A tyrosine sits among lysines on a helical stretch of the large ribosomal subunit protein bL25 from Buchnera aphidicola subsp. Acyrthosiphon pisum. This stretch, with a nearby strand and loops, is the site for a series of antibody Fv variants. All structures and binding effects here are computed rather than measured, so they may be mistaken.

Target: MLTLQAETRKEKGTGFSRRLRIHNKFPAVLYGVKKTEILLILDHNTTFNLQKKIEFYKENLLLCVQDKKYKVKVQAIQRHSFKSKLLHIDFLYVE

Starting design: VH: QVQLVQSGAEVKKPGASVKVSCKAFGYTSTTHFNHWVRQAPGQGLEWVGWINLNYVPTNYAQKFQGRVTMTRDTSISTAYMELSRLRSDDTAVYYCARDIGKYSALAIWGQGTMVTVSS VL: DIQMTQSPSSVSASVGDRVTIACRASESISKYLNWYQQRPGKAPQLLIYAASKLQSGVPSRFSGSGSGTDFTLTINSLQPEDFATYYCQQDDNLPFTFGGGTKLEIK

The predicted pose of the binder on its target:
């Protein structure tokens, strides 16, 4: 099971997101039916290398947020139209 | 049995764009990935990218980033690949294919669409 | 990108022969390797997936083996319809790269 490390965030919006990307980070979100939505920050290069693996798309992932671990799947990915850059990822709770 | 049927051959000039369609017939699932693979005349196979017909977004081979867009219209069970700023070395047969779900092995292939780029 | 190297690039054989085709990955791909057959003028067809699993409808004279970086496709007792080009492909790591192909010709 592939494992990702994430930080929480409270900030939203296009300006904040662009600032994250300058610093080799990008925003993500974890949500699900009747589950707490968690706003996240991911490391770009680490995540980019993981998303090359077929398991990233075909299997459940372990998302580590501070001292908590969530079983999730990738729900959506936004990518730059021509650069090898991840812009945003939606994760869905598995349960 | 699933069958993939692609749009007809295209002749384009350098700098133009082409959009190839791939329609699924028969019993189909919208959860499998659609892939695009091309083959230049007398050459081998080259993976271009994939798209899930549900929610998981597209992924393209690096050499096509910025020139290729893969989309879908689920209401008519059709996937599309658009390649822009065409060059003569984009001349190839373009195949759509569907994987087997658990693995990305390509079990079902369209008939191919010849795209010729010449001045 | 993971480079896939096939050998030989071509082979001549007779009906009834046993043929082995090799595929090597530039880094470990575990068992994420597929084999395809392409007859002239036709789309490729899946033969083997996950290194050794036979696709439904494929004759049992086809078999695959290997793991890590070195893989083989074996065709036992060649039939006339087996004269085609064979491609390996890794699906471990994006982009899913193909080998250069092996053309199997009648002797």
């Amino acid at each position: 099971m592939l494992t990702l490390q994430a930080e929480t965030r409270k900030e939203k919006g296009t300006g904040f997101s662009r600032r994250l990307r300058i610093h080799n980070k990008f925003p993500a979100v974890l949500y699900g039916v009747k589950k707490t939505e968690i706003l996240l920050i991911l490391d770009h290069n680490t995540t980019f290398n993981l998303q090359k693996k077929i398991e990233f798309y075909k299997e459940n992932l372990l998302l580590c947020v501070q001292d908590k671990k969530y079983k999730v799947k990738v729900q959506a990915i936004q990518r730059h139209s021509f650069k090898s850059k991840l812009l945003h990822i939606d994760f869905l709770y598995v349960e | 049995q699933v069958q993939l049927v692609q749009s007809g051959a295209e002749v384009k000039k350098p700098g133009a764009s082409v959009k190839v369609s791939c329609k699924a017939f028969g019993y189909t699932s919208t959860t499998h990935f659609n892939h695009w693979v091309r083959q230049a005349p007398g050459q081998g196979l080259e993976w271009v990218g994939w798209i899930n017909l549900n929610y998981v977004p597209t992924n393209y081979a690096q050499k096509f980033q910025g020139r290729v867009t893969m989309t879908r219209d689920t209401s008519i069970s059709t996937a599309y690949m658009e390649l822009s700023r065409l060059r003569s070395d984009d001349t190839a047969v373009y195949y759509c294919a569907r994987d087997i779900g658990k693995y990305s092995a390509l079990a079902i292939w369209g008939q191919g669409t010849m795209v010729t780029v010449s001045s | 990108d993971i480079q896939m190297t096939q050998s030989p690039s071509s082979v001549s054989a007779s009906v009834g022969d046993r043929v082995t085709i090799a595929c090597r990955a530039s880094e470990s791909i575990s068992k994420y390797l597929n084999w395809y057959q392409q007859r002239p003028g036709k789309a490729p067809q899946l033969l083997i997936y996950a290194a050794s699993k036979l696709q439904s409808g494929v004759p049992s004279r086809f078999s695959g083996s290997g793991s890590g970086t070195d893989f083989t496709l074996t065709i036992n007792s060649l039939q006339p319809e087996d004269f085609a080009t064979y491609y390996c492909q890794q699906d471990d790591n994006l982009p899913f790269t193909f080998g250069g192909g092996t053309k199997l010709e009648i002797k």

HC and LC mark the binder's heavy and light chains, numbered sequentially rather than by an antibody scheme.

## Trial 1

Q: What does HC Trp50 to Tyr, in CDR-H2, do to the starting design?

A: It is predicted to improve binding and is carried forward. Tryptophan rests against target Tyr57, whereas the smaller tyrosine meets target Ile54. Hydrogen bonds shift too: HC Ser104 gains one to target Lys58, while HC Asn59 loses those to target Gln51 and Tyr57. No single contact explains the gain.

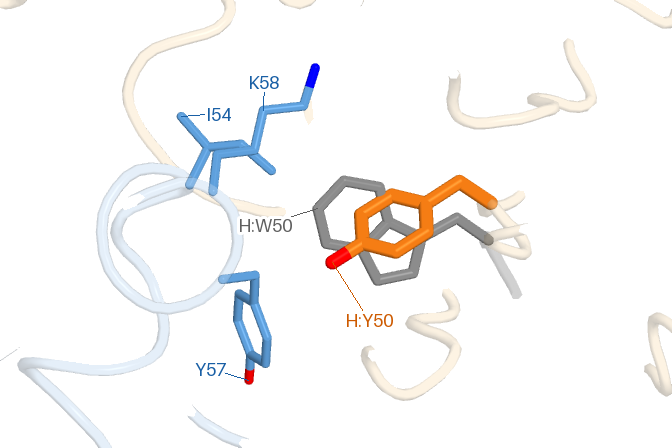
HC Trp50 to Tyr, with the old side chain gray, the new one orange, and target Ile54, Tyr57 and Lys58 blue. Throughout, dashed lines are the polar contacts of just the one model drawn; the description keeps to bonds found in a majority of the models.

## Trial 2

Q: How do HC Tyr50 to Phe and, in CDR-L3, LC Leu94 to Tyr fare together?

A: The pair ranks far lower than the running best and cannot be placed reliably. LC Leu94 had touched target Lys52, Ile54 and Tyr57. A bulky ring may crowd that spot, but the loss of the HC Tyr50 hydroxyl could also matter.

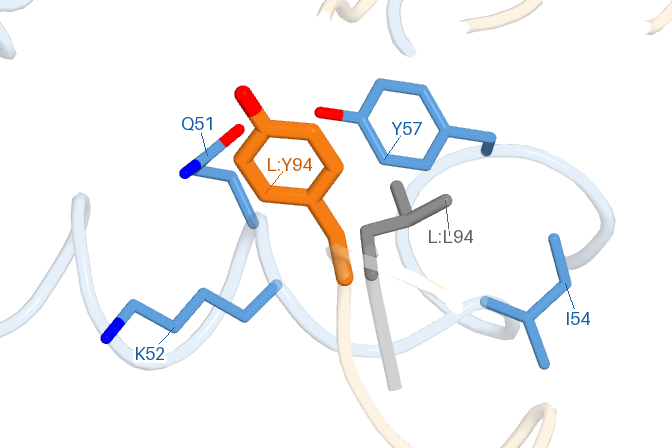
LC Leu94 to Tyr, with target Gln51, Lys52, Ile54 and Tyr57.

## Trial 3

Q: What about HC Pro57 to Ile in CDR-H2 with LC Asn93 to Met in CDR-L3?

A: This variant is predicted to bind more tightly, and both edits stay. Isoleucine keeps proline's contacts with target Tyr57, Val74 and Ala76, trading Ile77 for Gln75. Methionine lies against target Lys52 and Lys53, which asparagine only grazed, and may suit their long hydrocarbon stems. Either edit could be responsible.

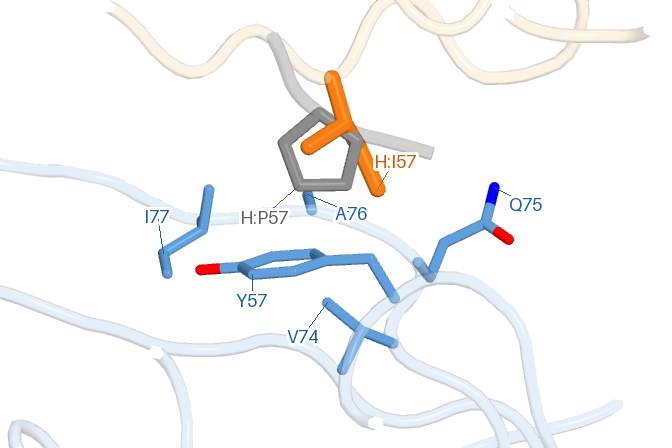
HC Pro57 to Ile, with target Tyr57 and Val74 through Ile77.

## Trial 4

Q: What happens on reverting HC Tyr50 to Trp now?

A: Predicted binding is about the same, so the running best keeps tyrosine. The larger ring reaches target Tyr57 as well as Ile54, but HC Asn59 lets go of target Tyr57 and Arg79. Given trial 1, the preference between these rings seems to depend on their neighbours.

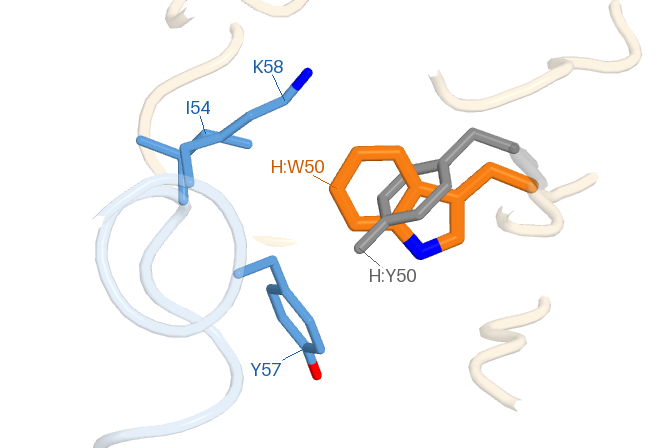
HC Tyr50 to Trp, with target Ile54, Tyr57 and Lys58.

## Trial 5

Q: How does HC Asn59 to Glu, in CDR-H2, compare?

A: It is predicted to weaken binding greatly. Asparagine touches target Tyr57 and hydrogen-bonds to target Arg79. Glutamate forms a salt bridge with that arginine but leaves the tyrosine, and the HC Thr58 backbone loses its bond to the arginine. The new charge pair apparently cannot repay what it displaces.

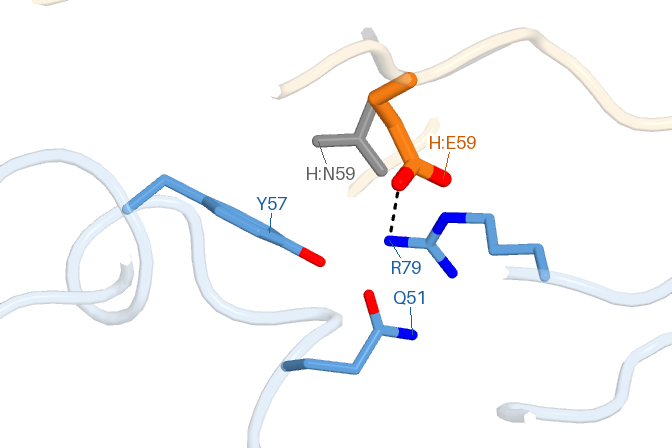
HC Asn59 to Glu, with target Gln51, Tyr57 and Arg79.

## Trial 6

Q: What follows from HC His32 to Tyr in CDR-H1?

A: The ranking is essentially unchanged, and histidine stays. Neither side chain makes lasting contact with the target, which probably explains the indifference, despite some reshuffling of CDR-H2 contacts.

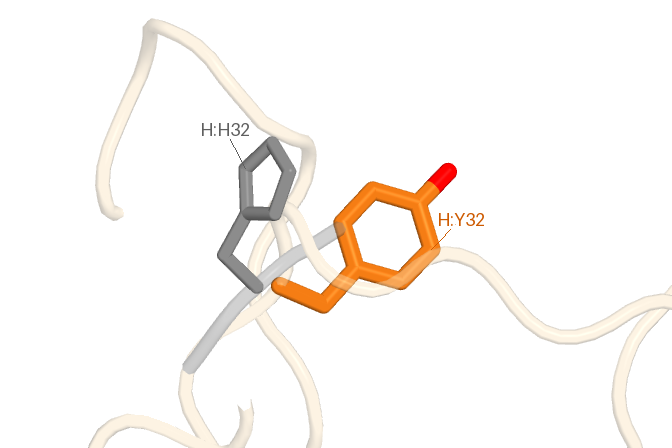
HC His32 to Tyr, with no target residue near enough to draw.

## Trial 7

Q: How does the design take HC Ser104 to Trp in CDR-H3?

A: It is predicted to bind far more weakly. Serine only brushes target Ile54 and Lys58, and with tryptophan no dependable pose emerges. Light contact need not mean spare room, and the indole may simply be too large.

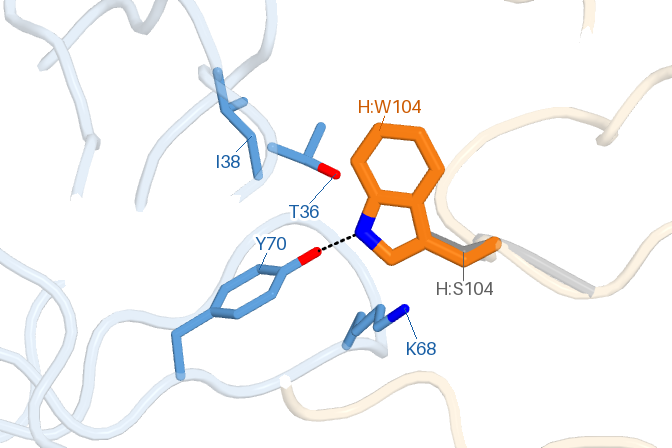
HC Ser104 to Trp, with the earlier binder overlaid on the new pose near target Thr36, Ile38, Lys68 and Tyr70.

## Trial 8

Q: What is the effect of HC Phe33 to Trp, in CDR-H1, plus HC Asn59 to Val?

A: Together they are predicted to impair binding severely, and the pose is uncertain. Phenylalanine had lain against target Tyr57 and Lys58, where tryptophan may not fit. Valine cannot replace asparagine's side-chain hydrogen bond to target Arg79. The two effects cannot be separated.

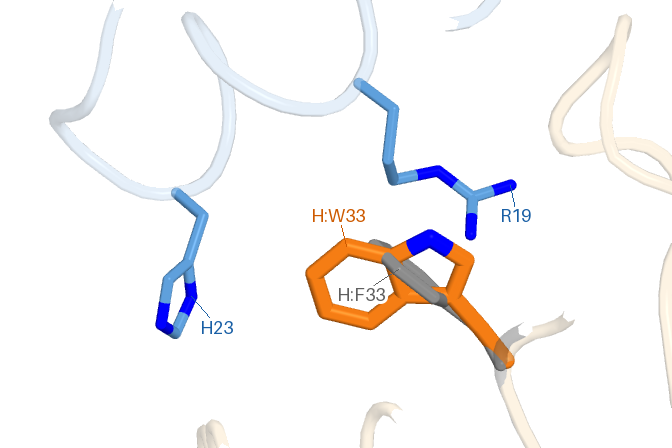
HC Phe33 to Trp, with the earlier binder overlaid on the new pose near target Arg19 and His23.

## Trial 9

Q: Where does HC Asp99 to Ile, in CDR-H3, rank when paired with LC Met93 to Asn?

A: It ranks far lower, with no trustworthy placement. Isoleucine cannot keep aspartate's salt bridge to target Lys58, and the methionine that lay along target Lys52 and Lys53 is gone. Both losses may contribute.

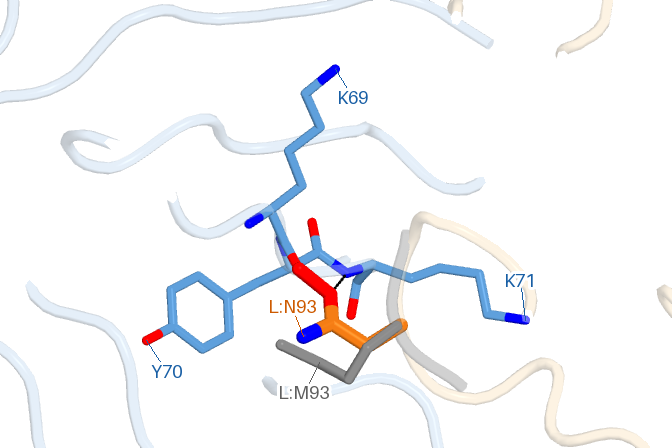
LC Met93 to Asn, with the earlier binder overlaid on the new pose near target Lys69, Tyr70 and Lys71.

## Trial 10

Q: What if HC Asp99 to Ile comes with LC Asp91 to Trp in CDR-L3?

A: Binding is predicted to weaken sharply, and the pose is again unresolved. The edit shared with trial 9 suggests that the salt bridge to target Lys58 matters. It is not isolated, however, and tryptophan adds bulk where LC Asp91 just reached target Ile54.

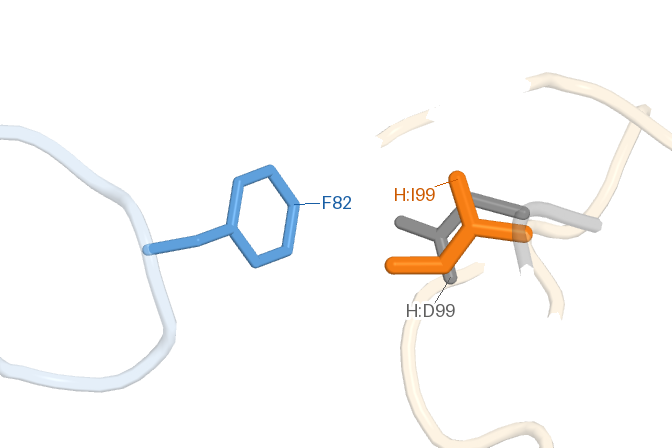
HC Asp99 to Ile, with the earlier binder overlaid on the new pose near target Phe82.

## Trial 11

Q: How do HC Asn59 to Tyr and, in CDR-L1, LC Tyr32 to Val compare with the running best?

A: They rank lower. The new tyrosine touches target Tyr57 and Arg79 but lacks asparagine's hydrogen bond to the arginine. Valine gives up a faint contact with target Glu55, and HC Gly66 loses its backbone bond to target Ser81. Lost hydrogen bonding is a plausible cause, though neither edit is tested alone.

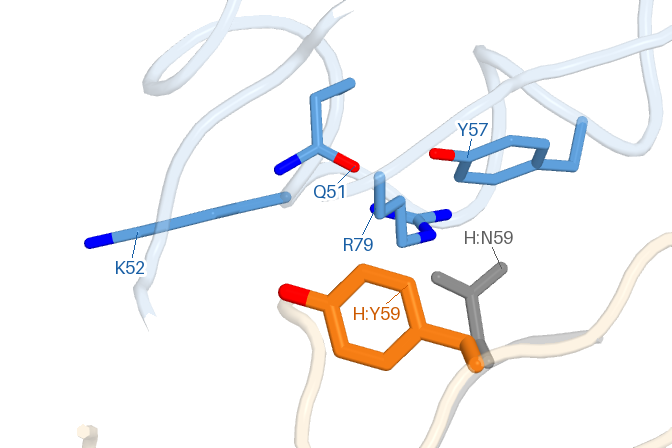
HC Asn59 to Tyr, with target Gln51, Lys52, Tyr57 and Arg79.

## Trial 12

Q: What does LC Leu94 to Tyr do by itself?

A: It is predicted to impair binding greatly, and no reliable pose remains. Leucine bonds backbone to backbone with target Lys52 and nestles among target Lys52, Ile54 and Tyr57. The ring probably does not fit there, and this edit could suffice to explain trial 2.

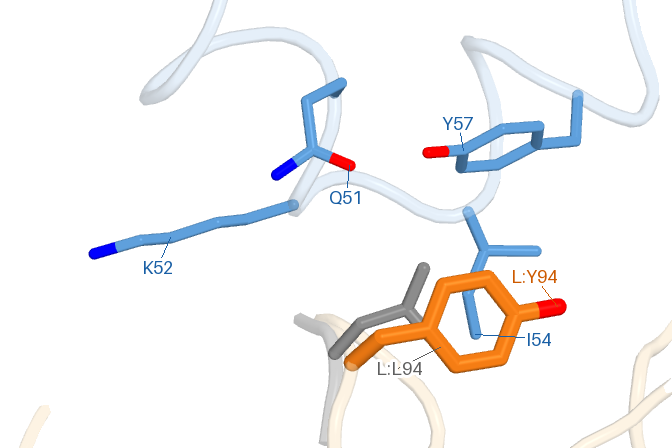
LC Leu94 to Tyr, with target Gln51, Lys52, Ile54 and Tyr57.

## Trial 13

Q: How does HC Phe33 to Gln fare?

A: The variant is predicted to bind more weakly. Glutamine hydrogen-bonds to target Lys58 but surrenders the ring's packing against target Tyr57 and Lys58. The HC Gly101 backbone also loses its bond to that lysine. A phenyl face seems worth more here than a polar partner.

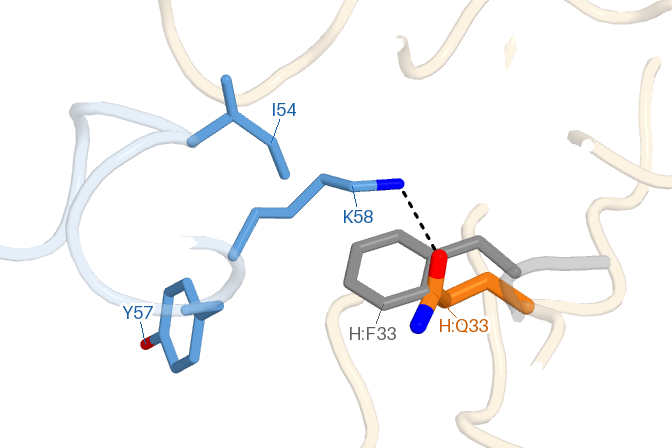
HC Phe33 to Gln, with target Ile54, Tyr57 and Lys58.

## Trial 14

Q: What comes of HC Lys102 to Arg, in CDR-H3, with LC Met93 to Asn?

A: The pair ranks far lower and has no convincing pose. HC Lys102 only skimmed target Lys58, and arginine preserves its charge. Losing methionine's contacts with target Lys52 and Lys53 may matter, as in trial 9, but the contacts do not explain so large a drop.

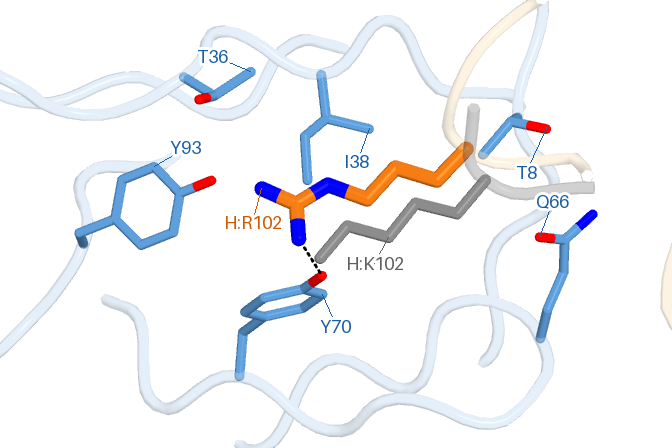
HC Lys102 to Arg, with the earlier binder overlaid on the new pose near target Thr8, Thr36, Ile38, Gln66, Tyr70 and Tyr93.

## Trial 15

Q: What happens when HC Tyr50 to Trp joins HC Tyr55 to Asn, also in CDR-H2?

A: The combination is predicted to strengthen binding and becomes the running best. Tryptophan meets target Tyr57 and Lys58 instead of Ile54, and HC Asn59 moves its hydrogen bond from target Arg79 to Tyr57. HC Asn55 merely grazes target Val74 and Gln75, whereas tyrosine leaned on the latter. Tryptophan alone is neutral in trial 4, so the gain appears to need HC Asn55, though its contacts do not show why.

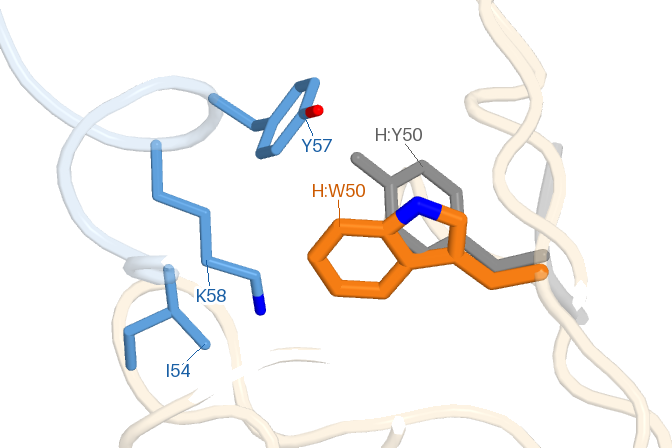
HC Tyr50 to Trp, with target Ile54, Tyr57 and Lys58.

## Trial 16

Q: How do LC Asp91 to Ile and LC Leu94 to Val compare?

A: They rank higher, and both are kept. Valine leaves target Tyr57 but retains leucine's packing and backbone bond with target Lys52. Isoleucine, like aspartate, scarcely reaches target Ile54, while LC Asp92 regains a backbone bond to that residue. Removing a charge near a nonpolar side chain or trimming the leucine may help the loop settle.

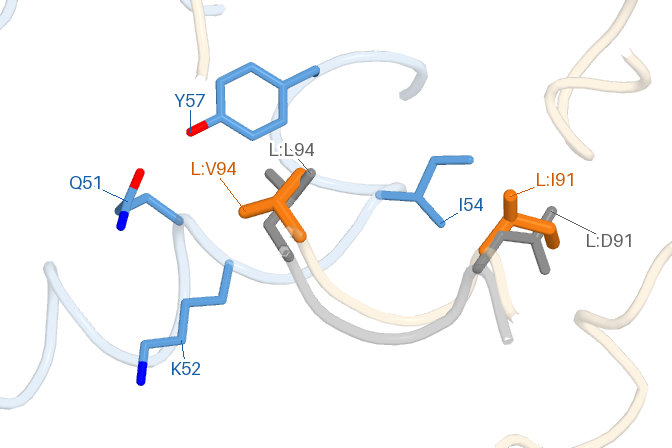
LC Leu94 to Val and LC Asp91 to Ile, with target Gln51, Lys52, Ile54 and Tyr57.

## Trial 17

Q: What about LC Asp92 to Ile with LC Met93 to Gln, both in CDR-L3?

A: These edits are predicted to weaken binding. Isoleucine keeps the backbone bond to target Ile54 and removes a like charge near target Glu55, but forfeits the salt bridge to target Lys53. Glutamine touches target Lys52 but, unlike methionine, misses Lys53. Releasing that lysine probably outweighs any relief from repulsion.

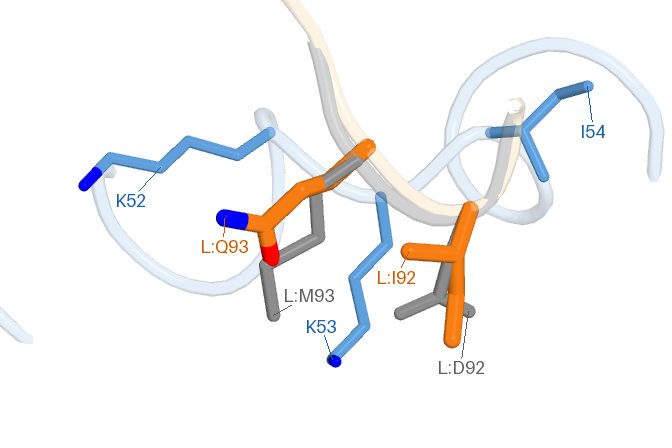
LC Asp92 to Ile and LC Met93 to Gln, with target Lys52, Lys53 and Ile54.

## What the predictions favor

The best design comes from trial 16 and ranks far higher than the start, with a confidently predicted interface. It carries HC Tyr55 to Asn, HC Pro57 to Ile, LC Asp91 to Ile, LC Asn93 to Met and LC Leu94 to Val.

Final design: VH: QVQLVQSGAEVKKPGASVKVSCKAFGYTSTTHFNHWVRQAPGQGLEWVGWINLNNVITNYAQKFQGRVTMTRDTSISTAYMELSRLRSDDTAVYYCARDIGKYSALAIWGQGTMVTVSS VL: DIQMTQSPSSVSASVGDRVTIACRASESISKYLNWYQQRPGKAPQLLIYAASKLQSGVPSRFSGSGSGTDFTLTINSLQPEDFATYYCQQIDMVPFTFGGGTKLEIK

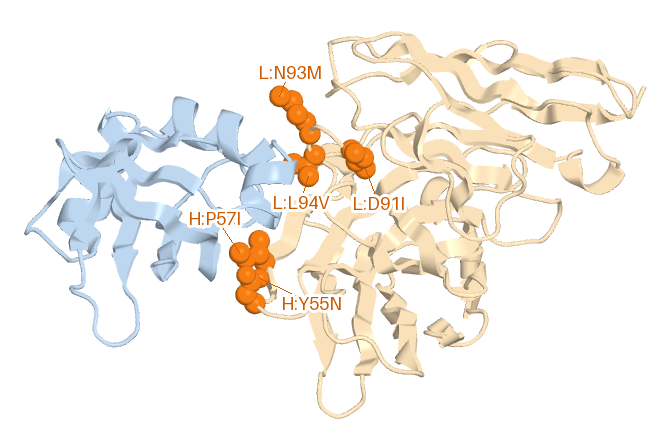
The final complex, with the target pale blue, the binder pale orange and side chains that differ from the start as orange spheres.

The predictions favor surrounding target Tyr57 and Lys58 with aromatic rings at HC 33 and HC 50, a small neutral amide at HC 59 and an acid at HC 99. A branched nonpolar residue at HC 57 suits the target strand from Val74 to Ile77. Along target Lys52 to Ile54, they favor an acid at LC 92, methionine at LC 93 and a compact aliphatic residue at LC 94, with backbone hydrogen bonds intact. Several of these preferences rest on paired edits.

They argue against large rings at LC 94 or HC 104, glutamate at HC 59, glutamine at HC 33, and removing the acids that pair with target Lys53 and Lys58.